Scientist: The target is a hemerythrin-like domain-containing protein from Acidihalobacter, possibly just one domain of it. The site is mostly helical, and the binder is an antibody Fv, numbered sequentially along each chain.

Target sequence: MNHFDQAFLGEHREMEARLEGLEELAGGGHWDKAAEIVARQKAHLVHHIDVEERIVYPAFETVADDEGRRTLAFLRKRHQELPVFFDELADAVAAHDHQDVQDTLQTLLRIVADHHATEERDVFPLFEPESRLQAVGERAASELEGAV

Starting design: VH: EVKLHQSGAELVNPGASVKISCKAPGYTFTGNTIEWVKQRPGHGLEWIGEIYLGNGRTNYNEKFKDKATFTADTSSNTAYMQLSSLTSDDSAVYYCAKDSGVYWGQGTTVTVSS VL: DIELTQSPSSMYASLGERVTITCKASQDVLGRLNWFQQKPGKSPKTLIYHADDLNDGVPSRFSGSGSGQDYSLIISSLEFEDMGIYYCLQGFGLRWTFGGGTKLELK

Backbone model:
Amino acid sequence: MNHFDQAFLGEHREMEARLEGLEELAGGGHWDKAAEIVARQKAHLVHHIDVEERIVYPAFETVADDEGRRTLAFLRKRHQELPVFFDELADAVAAHDHQDVQDTLQTLLRIVADHHATEERDVFPLFEPESRLQAVGERAASELEGAV
Amino acid sequence: EVKLHQSGAELVNPGASVKISCKAPGYTFTGNTIEWVKQRPGHGLEWIGEIYLGNGRTNYNEKFKDKATFTADTSSNTAYMQLSSLTSDDSAVYYCAKDSGVYWGQGTTVTVSS
Amino acid sequence: DIELTQSPSSMYASLGERVTITCKASQDVLGRLNWFQQKPGKSPKTLIYHADDLNDGVPSRFSGSGSGQDYSLIISSLEFEDMGIYYCLQGFGLRWTFGGGTKLELK
């Protein structure tokens, strides 16, 4: 597994796992801890989106066909939506509303999983250890691992 | 403009098999798929399944898994669907589609004589 | 399977009228919803993909909207050439399902 995969797949799995753990925290009344996790995951998300929008997506776009460009447009739309869903989750946690947390979290988990799966299937393979985009992928991985 | 060219209409006897082709422009990504769809008057559209052109992986609707077989020839950019043990219920127009349904073939009419 | 329920199943509309066709999914389809038109004896022509993206060569009077389970196709000002049947479609990469169609006739 190359550096690009380690960095980007690692963050995808970490975010999925942290979000999945929130249901139990809220169910147990651990609202301060849940709020900290939501805020931390949103900060990681914003950084992740920034690296993808500045480095990964433009590089992919240079080699994409029309199908790839349509996929990329959809992924960019999802990037506009994701921070809003995190804010809705944060609001539900702040309100100590168990049902709203469960409803919002189920929606967010599905959106995140679909977004991650689409990137992993259609975008990330172009950054594998091959001659095309490997160097750009290394730069993206280094930036992702940088300050958050 | 992407164009999907399907083979011509088929008139066949019950119990026979037919093979429909769908030729597409060159493929560049492993995620490229060809979808197959059945349309009969009064029955709407039914998804038969898909084939991934990069690796030949198939995914069939359970209803059609014993009826349809997908293959592909990447050197000619052509996908195939074989329909076996034909009955009158198989009389339909069959479409191929690409790019998640953004592009459609012109359709192939299969008529199973009674 | 995810069921798609279109409304109405058929309708009559006048030239210049605003037409709205709806598609309700039995589950959240995450904006992975296409609309296509089919005229008698012709192949499908995709109008909208990914809920609200206009396909190349499709007139701007067509638009799509919606999220989650509820989606709409809108024709802002009906033209004679818009007669036909409209379908919604979902399920990219797992199992496709189709709406039952909406027949649009000029009146």

Colleague: All the structures and binding effects we discuss are computed, not measured.

Scientist: How would you categorise heavy-chain T28R+K98Y?

Colleague: Strongly affinity-reducing, by prediction. In the starting design, heavy-chain T28 hydrogen-bonds to target D65, and K98 forms a salt bridge with target E67. The variant has no reliable pose. Tyrosine cannot supply lysine's charge, but either substitution could be responsible.

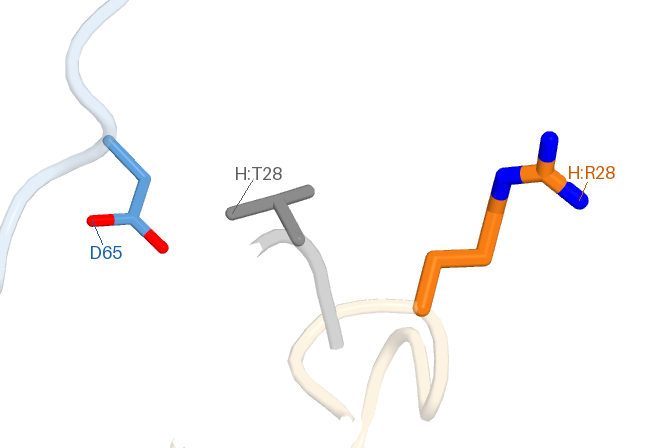
Heavy-chain T28R overlaid on the earlier pose near target D65, with the old side chain gray, the new one orange and target residues blue. Each close-up shows one of several predicted models, with close polar atoms joined by dashes; some don't hold up in repeat predictions, and the text doesn't count them.

Scientist: Does light-chain D28S make the association less stable?

Colleague: Yes, it is predicted to be less stable. This CDR-L1 aspartate only grazes target R110, and the variant's placement is uncertain. Lost charge attraction is possible, but so faint a contact explains little.

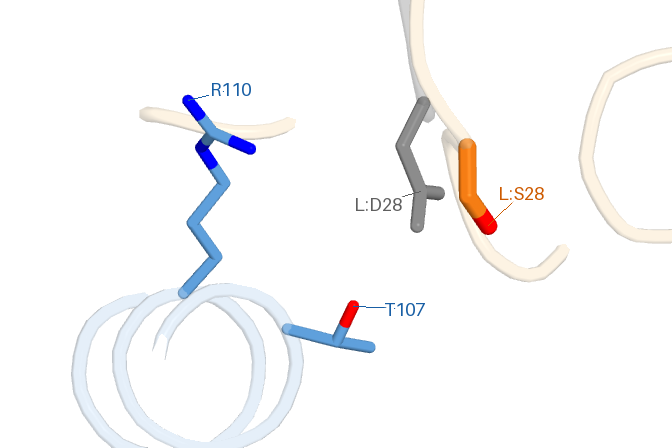
Light-chain D28S near target T107 and R110.

Scientist: With heavy-chain T28A + light-chain R32N, does the binder hold on as well?

Colleague: No, its modelled hold is far weaker, with no dependable pose. Light-chain R32 lies against target F74, pairs with D114 and hydrogen-bonds to T118. Shorter, neutral asparagine probably cannot do all that, though alanine also removes the heavy-chain hydroxyl that bonds to target D65.

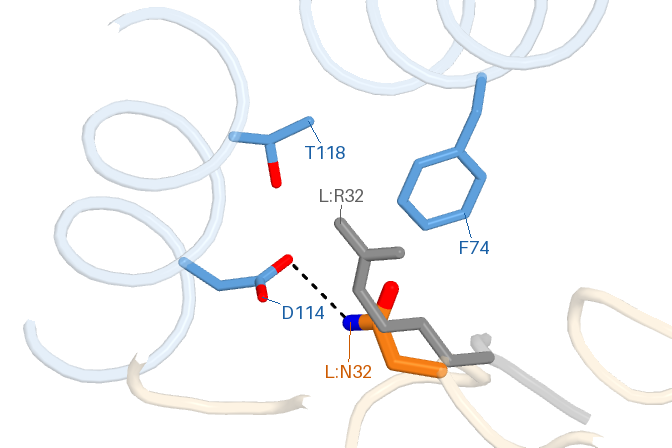
Light-chain R32N beside target F74, D114 and T118.

Scientist: Would heavy-chain K98A strengthen the grip?

Colleague: No, the predicted grip weakens, and the pose is unresolved. Alanine cannot keep this CDR-H3 salt bridge to target E67. As a lone substitution, it suggests the lysine matters in its own right.

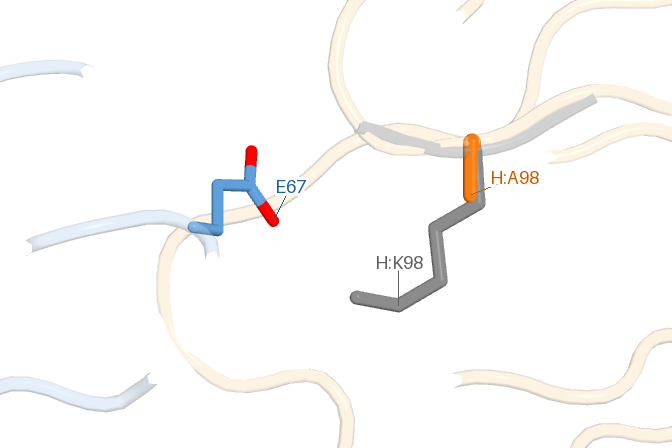
Heavy-chain K98A overlaid on the earlier pose beside target E67.

Scientist: What consequence does light-chain L30F have?

Colleague: Predicted binding becomes much stronger, making this the running best. The CDR-L1 leucine rests against target R110, I111 and D114. Phenylalanine gives up D114, keeps the others and reaches F85 and T107, while the backbone hydrogen bond to R78 stays. The larger ring probably fills this partly hydrophobic patch better. Heavy-chain D99 also gains a backbone hydrogen bond to target E67.

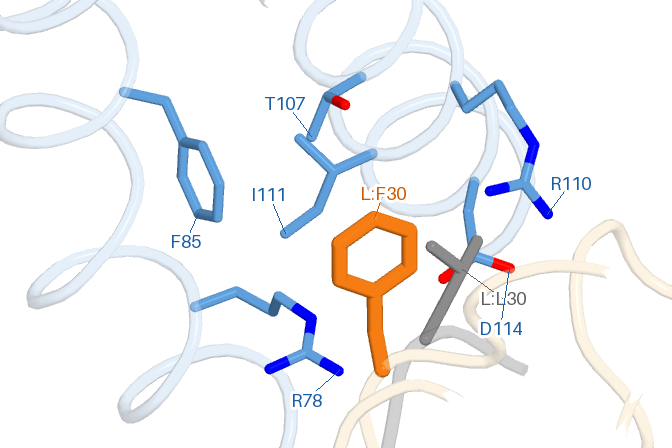
Light-chain L30F among target R78, F85, T107, R110, I111 and D114.

Scientist: Building on that, how do you classify heavy-chain Y52D + light-chain F92H?

Colleague: As sharply affinity-reducing in the model. Heavy-chain Y52 leans on target P125, and light-chain F92 on target R110 and D114. Both replacements are smaller and more polar, so they may offer poorer packing surfaces. No trustworthy pose emerges, and their effects cannot be separated.

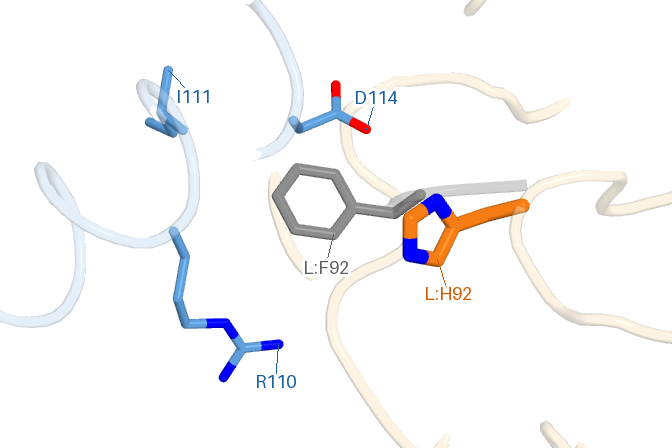
Light-chain F92H near target R110, I111 and D114.

Scientist: Does heavy-chain D99N destabilise the complex?

Colleague: Yes, computed stability falls. This CDR-H3 aspartate forms a salt bridge with target R70, despite sitting near the like-charged E67. Asparagine hydrogen-bonds to E67 but loses the bridge. Light-chain D56 pairs with R70 instead, and light-chain F30 leaves target R110. The original bridge seems worth the nearby repulsion.

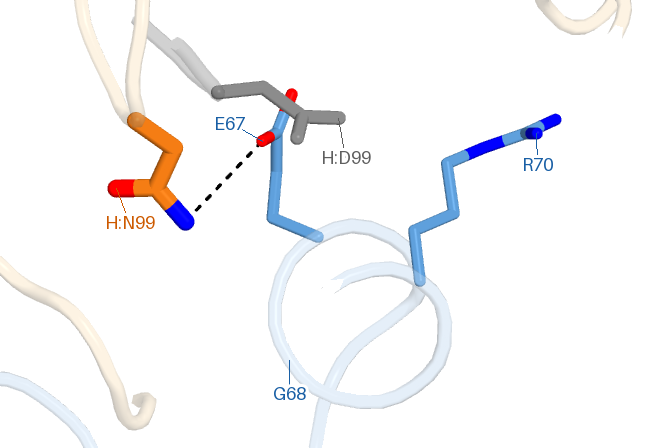
Heavy-chain D99N beside target E67, G68 and R70.

Scientist: Does heavy-chain Y52A + light-chain G91Y hold the target as well as the running best?

Colleague: No, it is expected to hold far less well, and its position is unclear. Alanine removes the ring against target P125. Light-chain G91 just brushes target D114, where tyrosine might not fit. A gap, crowding or both could be responsible.

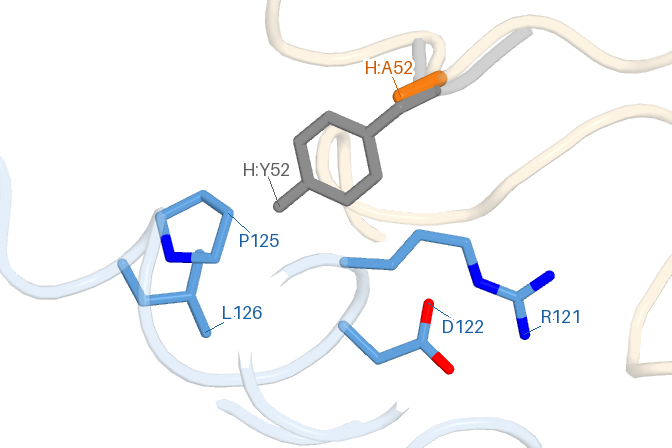
Heavy-chain Y52A overlaid on the earlier pose near target R121, D122, P125 and L126.

Scientist: Would heavy-chain T33E + light-chain F30D tighten the grip?

Colleague: No, the modelled grip is much weaker. Heavy-chain T33 only skims target E67, R121 and D122. Glutamate bridges to R121 but sits near both acids, while heavy-chain E35 loses its own R121 bridge and Y52 leaves target P125. Light-chain D30 pairs with target R78, but approaches the acidic E81 and loses F85, T107 and R110. The new bridges apparently cannot repay the repulsion and lost contacts.

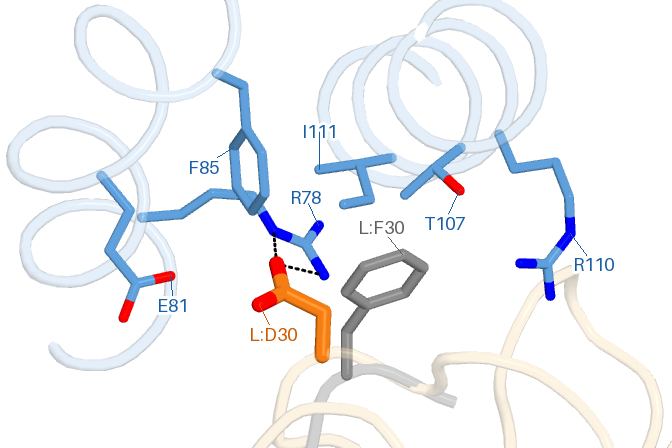
Light-chain F30D among target R78, E81, F85, T107, R110 and I111.

Scientist: What does heavy-chain T33I + light-chain V29I do to binding?

Colleague: It becomes far weaker in the prediction, with no convincing pose. Isoleucine puts a bigger hydrophobic group beside charged target E67, R121 and D122. Light-chain V29 has no lasting target contact, so enlarging it might disturb its loop. The contacts do not settle the cause.

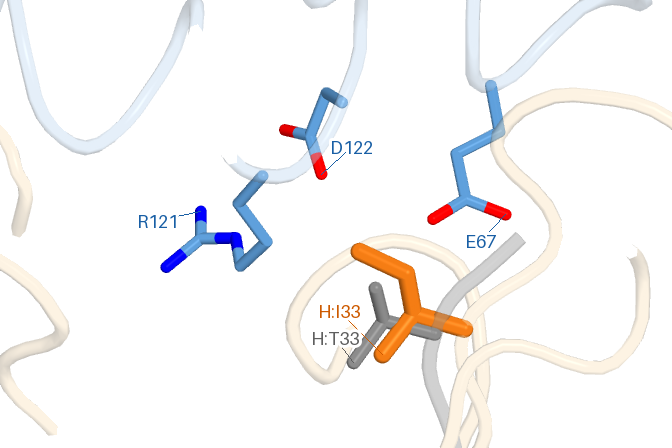
Heavy-chain T33I near target E67, R121 and D122.

Scientist: Which category fits heavy-chain Y52R+S100Q?

Colleague: Predicted affinity-enhancing, and both substitutions join the running best. In CDR-H2, arginine keeps tyrosine's contact with target P125 and adds a hydrogen bond to the backbone of R121. Its long chain can pack while its tip donates hydrogen bonds. Heavy-chain Q100, like the serine, hardly meets R121, and light-chain F30 slips off target R110. The contacts point toward the arginine, but it is not tested alone.

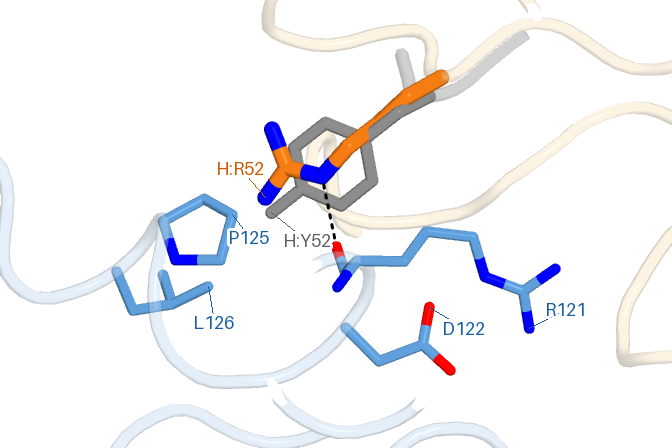
Heavy-chain Y52R beside target R121, D122, P125 and L126.

Scientist: Is the association less stable with heavy-chain T33K?

Colleague: Yes, according to the model. Lysine turns threonine's marginal contacts into salt bridges with target E67 and D122, but presses against the positive R121. Heavy-chain E35 loses its R121 bridge and R52 leaves target P125, although heavy-chain D99 and light-chain F30 gain some packing. As with glutamate, a longer charged residue here seems to disrupt its neighbours.

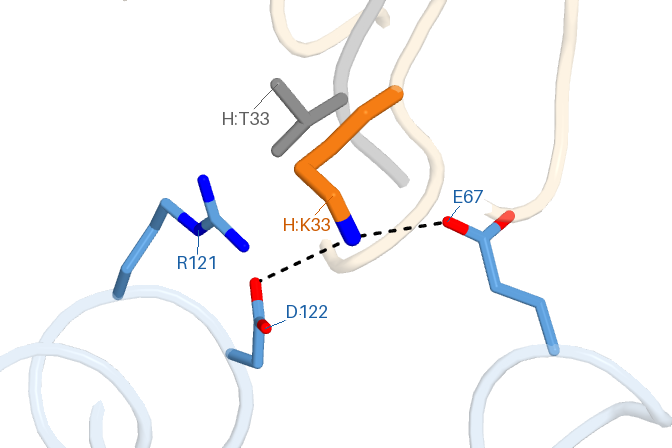
Heavy-chain T33K among target E67, R121 and D122.

Scientist: Does heavy-chain T28S + light-chain G93L hold on as well as before?

Colleague: Yes, it is predicted to hold even better, and becomes the running best. In CDR-L3, leucine keeps glycine's backbone hydrogen bond to target D114 and adds a side chain against A113 and D114. Heavy-chain R52 gains a salt bridge to target D122, heavy-chain T33 settles against R121, and light-chain F30 regains R110. Heavy-chain position 28 now has no stable contact as threonine or serine, so leucine is the likelier contributor, though that is an inference.

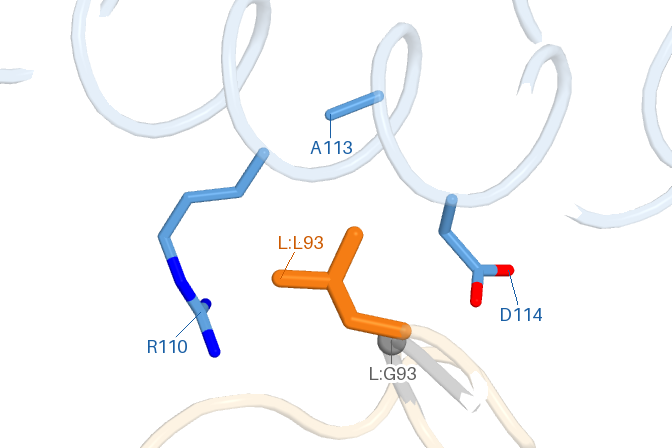
Light-chain G93L beside target R110, A113 and D114.

Scientist: Would heavy-chain F29V strengthen the grip?

Colleague: No, predicted binding stays roughly where it is, so phenylalanine remains. Valine keeps the CDR-H1 contacts with target V63 and R132 but no longer reaches L126. Heavy-chain T30 gains a hydrogen bond to target D65, which may compensate.

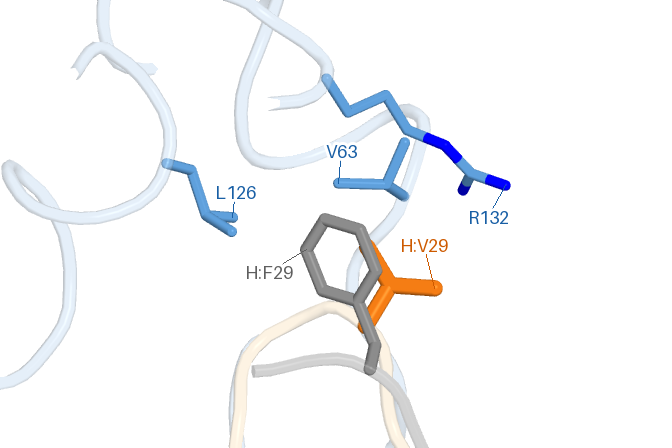
Heavy-chain F29V near target V63, L126 and R132.

Scientist: What follows from heavy-chain D99K + light-chain H50G?

Colleague: Computed binding becomes much weaker, and the pose is uncertain. Lysine puts a positive charge where aspartate pairs with target R70, and glycine removes the CDR-L2 ring lying against target F74. The earlier asparagine result supports a cost at position 99, but glycine's share is unknown.

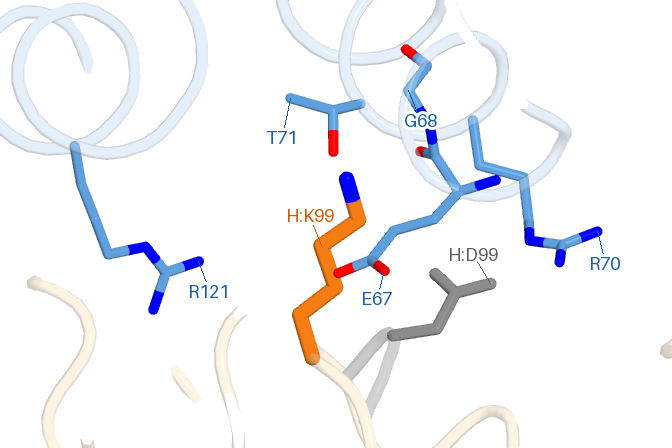
Heavy-chain D99K overlaid on the earlier pose near target E67, R70 and R121.

Scientist: How would you categorise light-chain L93Y?

Colleague: Severely affinity-reducing, by prediction. Leucine fits against target A113 and D114, whereas the tyrosine variant cannot be placed reliably. Its long, rigid ring may be too bulky so close to the helix.

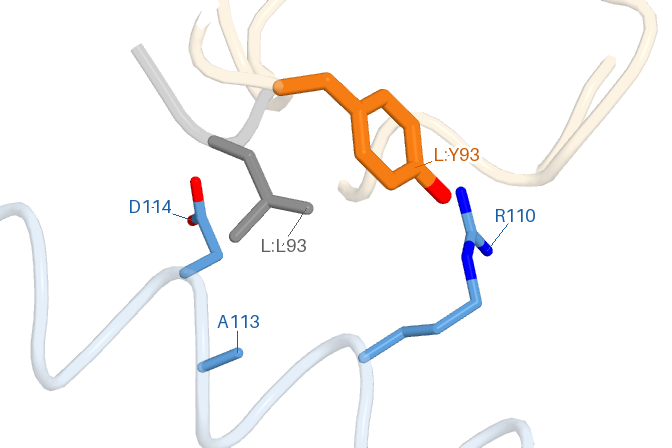
Light-chain L93Y overlaid on the earlier pose beside target R110, A113 and D114.

Scientist: Does heavy-chain N55Y + light-chain D28N make the association less stable?

Colleague: No, modelled stability is about the same, and neither is kept. Heavy-chain N55 scarcely reaches target P125 and E128. Tyrosine contacts both and hydrogen-bonds to the P125 backbone, without net benefit. Light-chain N28 preserves the backbone hydrogen bond that aspartate now makes to target R110. Charge may be dispensable there, unless the substitutions offset each other.

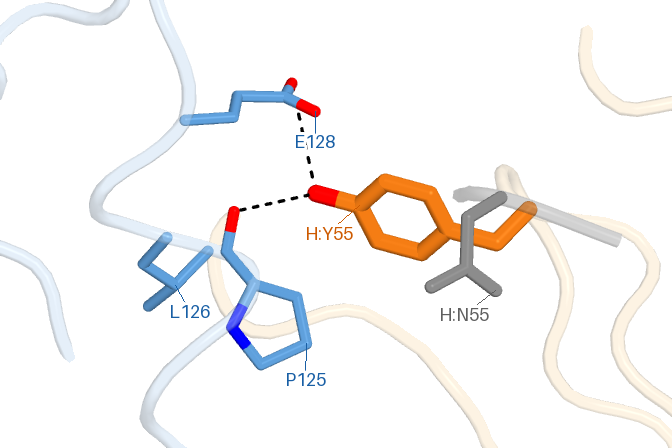
Heavy-chain N55Y near target P125, L126 and E128.

Scientist: Which design is best overall?

Colleague: The one carrying heavy-chain T28S+Y52R+S100Q and light-chain L30F+G93L. It is predicted to bind far better than the start, with a confidently modelled interface.

Its sequence: VH: EVKLHQSGAELVNPGASVKISCKAPGYSFTGNTIEWVKQRPGHGLEWIGEIRLGNGRTNYNEKFKDKATFTADTSSNTAYMQLSSLTSDDSAVYYCAKDQGVYWGQGTTVTVSS VL: DIELTQSPSSMYASLGERVTITCKASQDVFGRLNWFQQKPGKSPKTLIYHADDLNDGVPSRFSGSGSGQDYSLIISSLEFEDMGIYYCLQGFLLRWTFGGGTKLELK

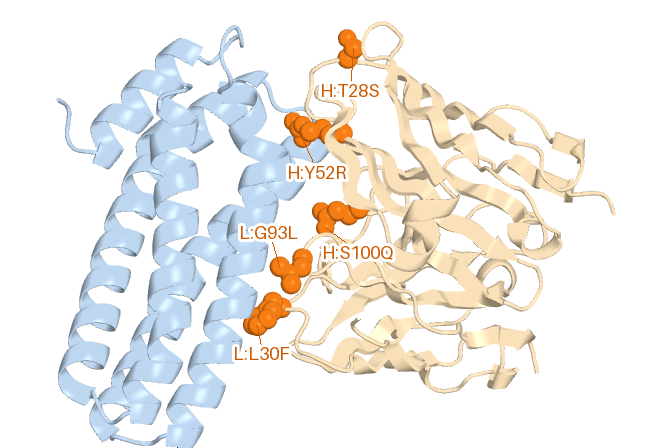
The final complex, with the target pale blue, the binder pale orange and side chains that differ from the start as orange spheres.

Scientist: So what does this target want from a binder?

Colleague: The predictions favor hydrophobic packing from the light chain and matched charges from the heavy chain. The clearest gain is an aromatic ring at light-chain 30, against target T107, R110 and I111. Light-chain 93 suits leucine beside target A113 and D114. Light-chain R32, H50 and F92 cover target F74, D114 and R110, and look worth keeping, though they change only in paired substitutions.

On the heavy chain, the predictions favor positive K98 for target E67, negative D99 for R70, and arginine at 52 for D122, P125 and the R121 backbone. Heavy-chain E35 and E50 pair with target R121, and a small threonine at 33 appears to leave them room.

They argue against removing the charges at heavy-chain 98 and 99, larger residues at heavy-chain 33, serine at light-chain 28 and tyrosine at light-chain 93. On this surface of mixed charges, be wary of a new salt bridge that also brings like charges together or displaces existing contacts.